Q: The target is a phosphoribosyltransferase domain-containing protein.

Target sequence: MAAKKNIPEAWKNQWSKFMFNFFDYLPTKYEANKREWSIRRMIWDFKDGKRSASVAELVAKKMREQFGAEVCNVTLVCIPASSGEKNEIRYKAFAEEVARMTGCRNAYKAITIEGGRLAIHETKAAKTVQTVEVIKFDKRFFKGKKCLVFDDILTQGHSYARFACALETLGAEVLGGYFLGKTILL

Starting minibinder: GLTRSEAIEEVKDAQVSEIRKKGGKIVSVEVLKLPDNRAALTILPEKGDLLIMIIFTIKSDVPDDN

A: All structures and binding effects here are computed predictions, not measurements.

Q: The first variant changes L to I at position 34, in the binder's first strand, where leucine rests against target R162. What happens?

A: Predicted affinity falls sharply. I34 touches target W11 instead, and binder A40 now meets R162. Branching next to the backbone may fit this spot poorly. The starting design remains the incumbent.

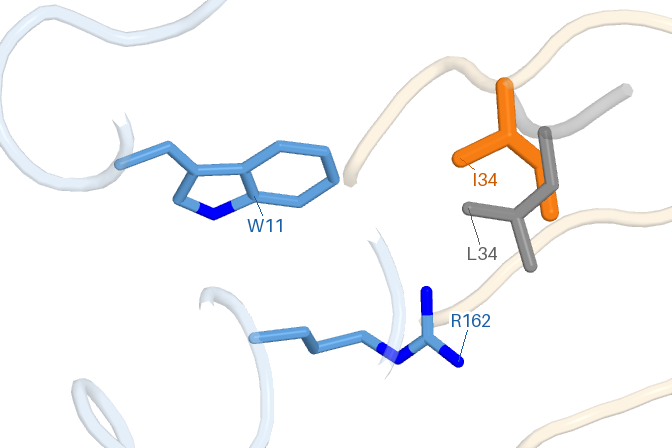
L to I at position 34, with the old side chain gray, the new one orange, and target W11 and R162 blue. Only one of the repeated predictions is pictured each time, with dashes for its possible hydrogen bonds; only those that persist from model to model count as bonds in the text.

Q: What about L to V at position 44, in strand two, with M to F at position 53, in strand three? L44 touches target K139, while M53 lies against target I135, F137 and R162.

A: This variant is expected to be a much weaker binder. F53 keeps methionine's partners, but V44 only grazes target K139 and T169. Valine may be too short or the ring too rigid; their effects cannot be separated.

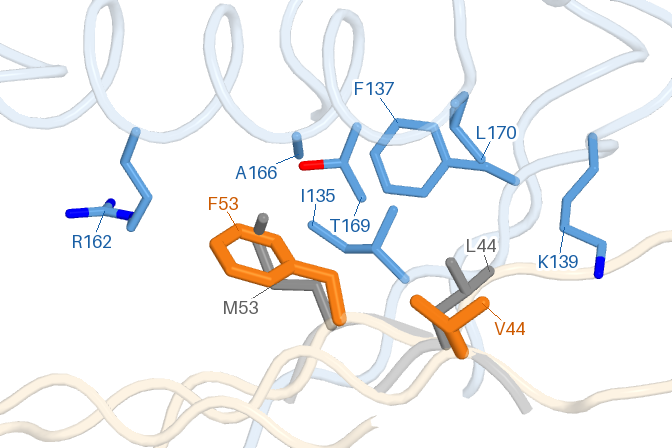
L to V at position 44 and M to F at position 53, with target I135, F137, K139, R162 and T169.

Q: Binder A40, in strand two, just brushes target R162. How does A to D at position 40 fare?

A: It is predicted to be very harmful. No reliable bound arrangement emerges, so contacts cannot explain why.

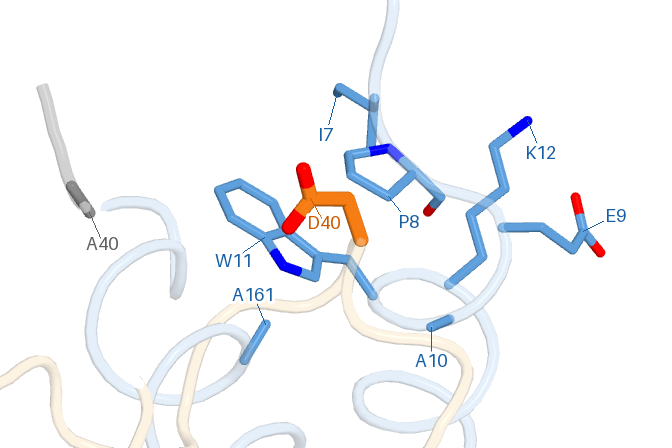
A to D at position 40, overlaid on the earlier design's pose, near target P8, E9 and W11.

Q: And S to E at position 17 with K to E at position 22? Both sit in the binder's first helix, without lasting target contact.

A: Predicted affinity rises, and this becomes the incumbent. Neither glutamate holds a steady contact, but binder A7, V11 and A14 gain contacts with target T128, L118 and I120, respectively. Added negative charge may suit this lysine-rich target, though neither mutation can be credited alone.

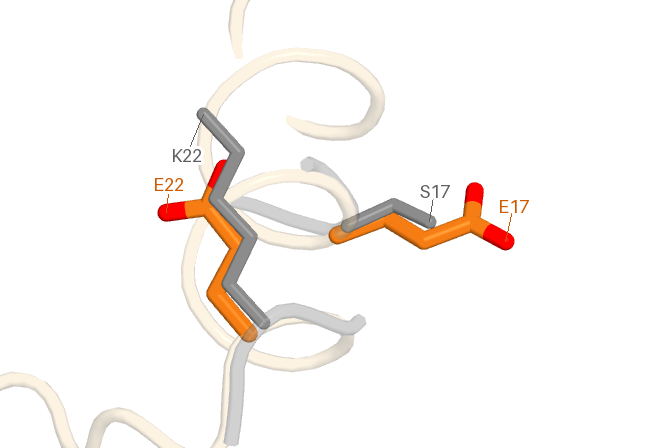
S to E at position 17 and K to E at position 22, with no target residue close enough to draw.

Q: What does A to H at position 40 do, given alanine's glancing contact with target R162?

A: It is predicted to weaken binding greatly. H40 reaches R162, but binder L34 loses that contact, and binder E10 loses a hydrogen bond to target A125. The larger residue may displace its neighbor.

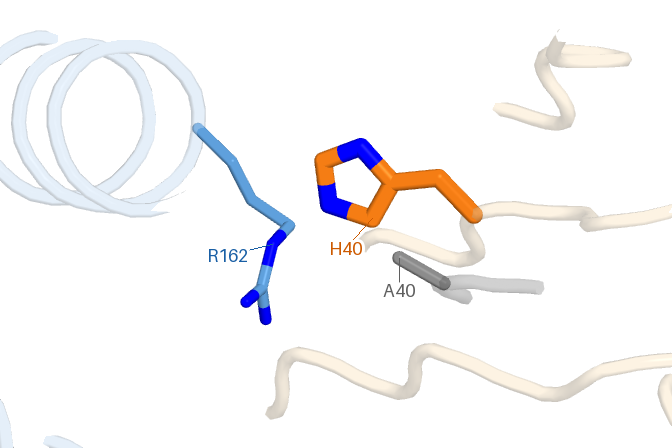
A to H at position 40, beside target R162.

Q: Suppose A to H at position 40 comes with Q to S at position 15, where the helix meets target L118 and A119?

A: Predicted affinity again ends far below the incumbent's. H40 hydrogen-bonds to target R162, while S15 hardly reaches target L118 and I120. Histidine alone may account for the loss, leaving serine's effect unclear.

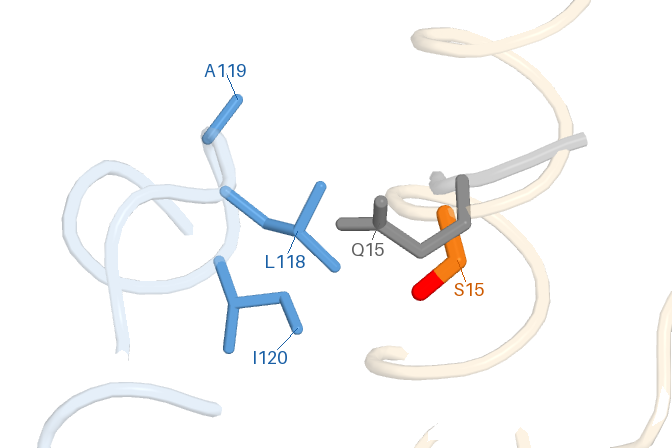
Q to S at position 15, with target L118, A119 and I120.

Q: In strand three, binder I55 pairs its backbone with target E133. What comes of I to E at position 55?

A: A much weaker binder is expected. The pairing survives and E55 forms a salt bridge with target R162, but it also sits near the negative E133. Repulsion and the loss of a hydrophobic side chain probably outweigh the bridge.

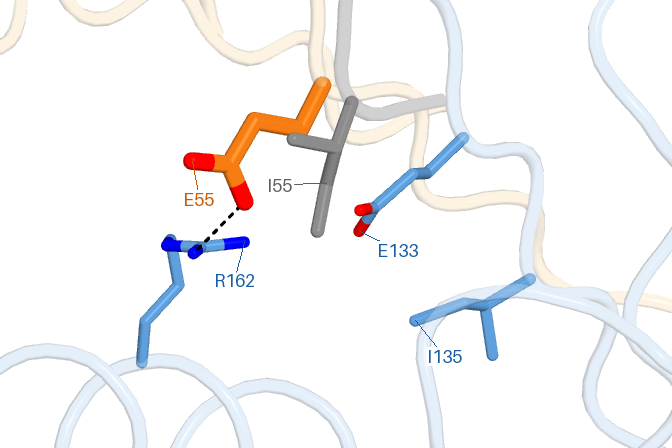
I to E at position 55, with target E133, I135 and R162.

Q: And I to Y at position 55, at that same backbone pairing?

A: This too is predicted to be very harmful. Y55 touches target I135 and hydrogen-bonds to R162, while binder M53 loses I135 and binder L44 loses target K139. Both replacements suggest that a compact, nonpolar residue here best preserves the neighboring contacts.

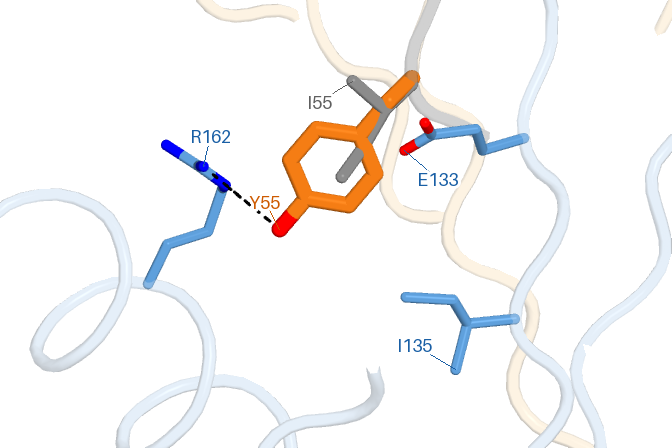
I to Y at position 55, with target E133, I135 and R162.

Q: Binder loop residues G48 and D49 both hydrogen-bond to target K139 through their backbones. What about G to E at position 48 with D to V at position 49?

A: Predicted affinity falls steeply. Both bonds persist, and V49 leans against target R140. The loop may need glycine's flexibility, aspartate's charge or both.

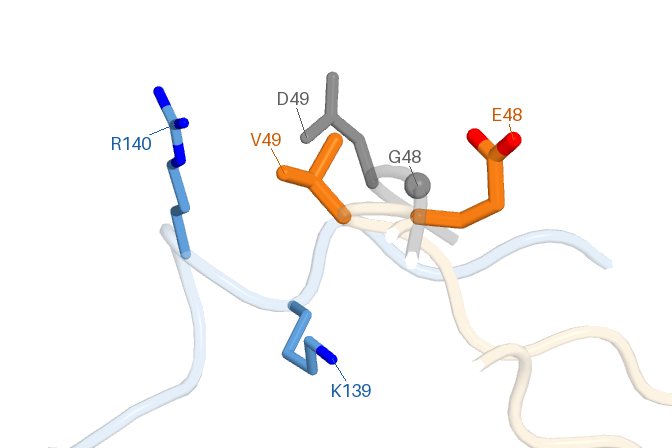
G to E at position 48 and D to V at position 49, with target K139 and R140.

Q: How about L to Q at position 2, in the binder's opening loop, where leucine touches target K124 and A125?

A: The mutation is predicted to be harmless but brings no gain, so it is not kept. Q2 merely skims target T128, suggesting that leucine's contacts contribute little.

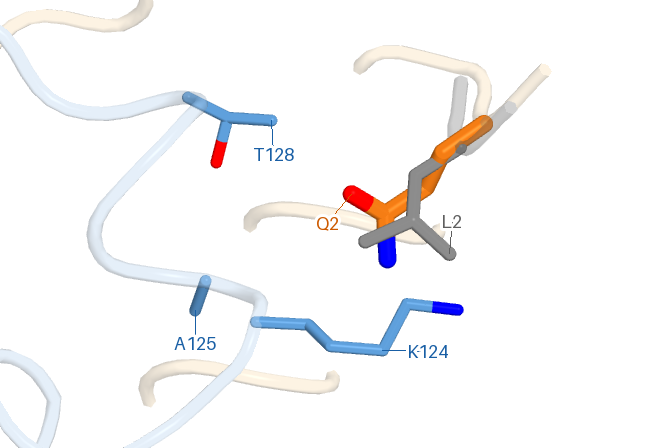
L to Q at position 2, with target K124, A125 and T128.

Q: What follows from D to W at position 49, whose backbone pairs with target K139?

A: It is predicted to weaken binding substantially. W49 keeps the pairing and touches target R140, but binder P45 and G48 lose their hydrogen bonds to K139. As with valine, removing an acid beside these basic residues may be costly, and the bulk may distort the loop.

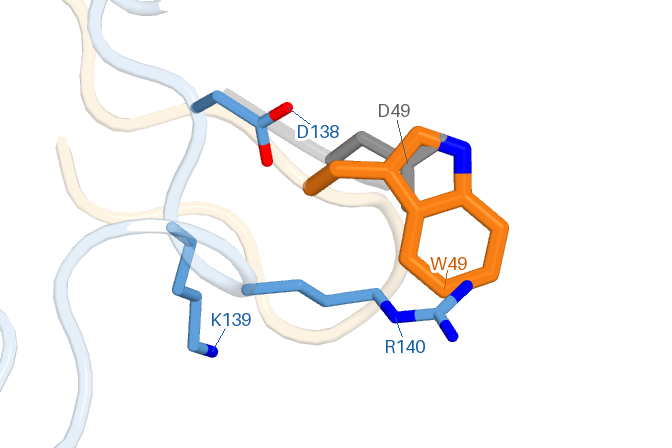
D to W at position 49, with target D138, K139 and R140.

Q: Binder T57, in strand three, pairs its backbone with target Q130 and T131, also resting against the former and hydrogen-bonding to the latter. What of T to Q at position 57?

A: The variant is expected to be a stronger binder and becomes the incumbent. Q57 keeps only the backbone bonds, so the contacts do not explain the gain.

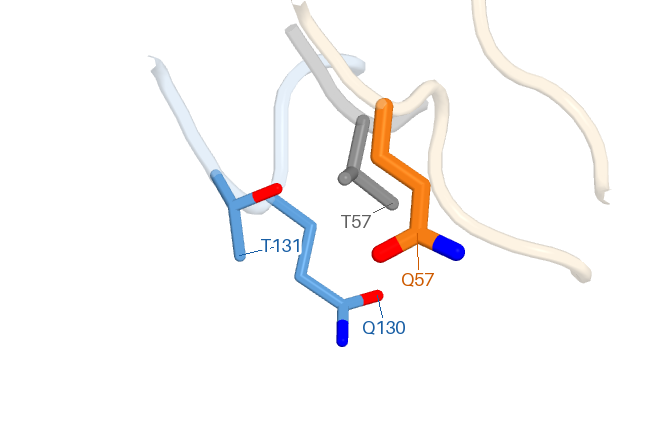
T to Q at position 57, with target Q130 and T131.

Q: Then S to N at position 5, with Q to T at position 57? S5, in the helix, has no steady target partner, and Q57 makes just those backbone bonds.

A: Predicted affinity falls. N5 also lacks a partner, and T57 regains its earlier contacts. Undoing the previous gain is the likely cause, though N5 may contribute.

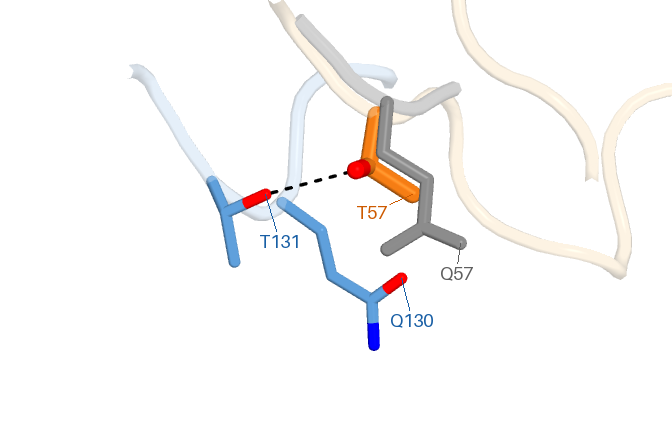
Q to T at position 57, with target Q130 and T131.

Q: Binder A14, in the helix, touches target I120, and binder F56, in strand three, touches target V129 and V132. How does A to K at position 14 with F to I at position 56 fare?

A: Predicted affinity drops a long way, and neither mutation is kept. K14 meets target T123 instead, and I56 retains V129 but loses V132. Reduced hydrophobic contact at either site could be responsible.

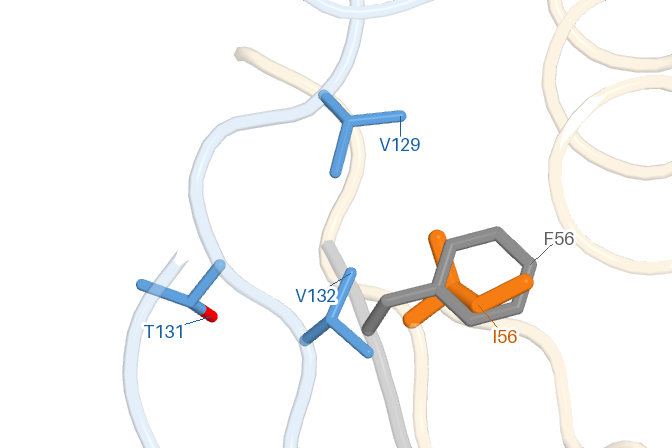
F to I at position 56, with target V129, T131 and V132.

Q: What if P to Y at position 45 comes with Q to T at position 57? In strand two, the backbone of P45 hydrogen-bonds to target K139, while Q57 pairs with target Q130 and T131.

A: Together they are predicted to strengthen binding greatly, and both carry forward in a new incumbent. T57 recovers its contacts, while Y45 has no steady target partner. Elsewhere, binder E30 hydrogen-bonds to target W11, and binder L32 meets target N6 and H158. Only Y45 distinguishes this variant from the earlier incumbent with E17, E22 and T57, so it earns the credit. Proline lacks a backbone NH, and replacing it may let the sheet form better.

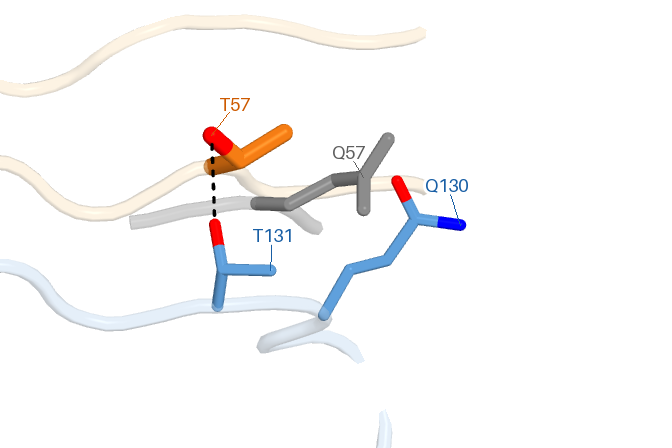
Q to T at position 57, with target Q130 and T131.

Q: What about E to R at position 46 with F to Y at position 56? E46, in strand two, forms a salt bridge with target K139, and F56 touches target I120, V129 and V132.

A: Predicted affinity is essentially unchanged, and the incumbent stays. R46 loses the bridge, while Y56 keeps the ring's contacts and adds target L118. The effects may both be small, or may cancel.

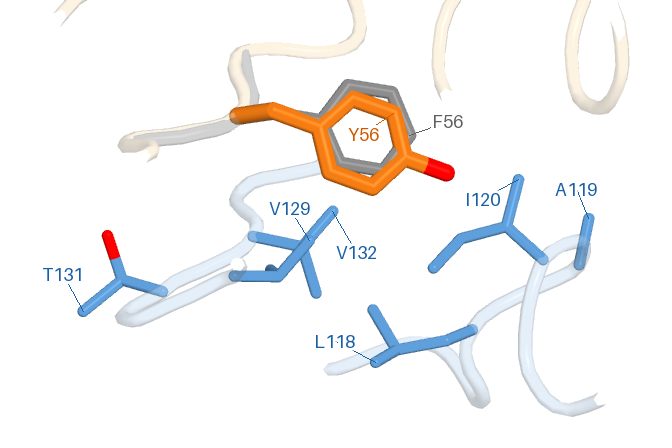
F to Y at position 56, with target L118, I120, V129 and V132.

Q: Which design is best overall?

A: The one with S to E at position 17, K to E at position 22 and P to Y at position 45. It is expected to be a much stronger binder than the start.

Final sequence: GLTRSEAIEEVKDAQVEEIRKEGGKIVSVEVLKLPDNRAALTILYEKGDLLIMIIFTIKSDVPDDN

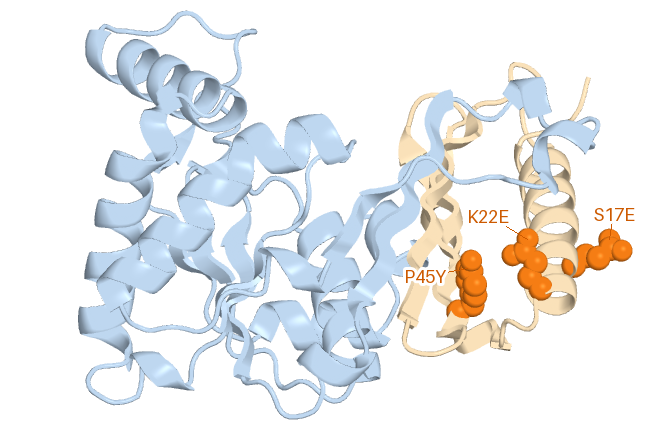
The final complex, with the target pale blue, the binder pale orange, and side chains that differ from the start as orange spheres.

Q: What does this target want from a binder?

A: The predictions favor backbone pairing from binder positions 49 to 59 along target residues 128 to 139. Hydrophobic side chains line this stretch: binder L51 against target F137 and L170, M53 against target I135, I54 against target L118 and V134, and an aromatic ring at 56 against target V129 and V132.

They also favor tyrosine over proline at binder position 45 and a more acidic helix. In the final design, binder E22 and D49 form salt bridges with target R117 and R140. Near target R162, the predictions favor keeping binder L34, a small A40 and a nonpolar I55. They disfavor charged or bulky replacements at 40 and 55, even ones that add contacts, and hydrophobic replacements for D49.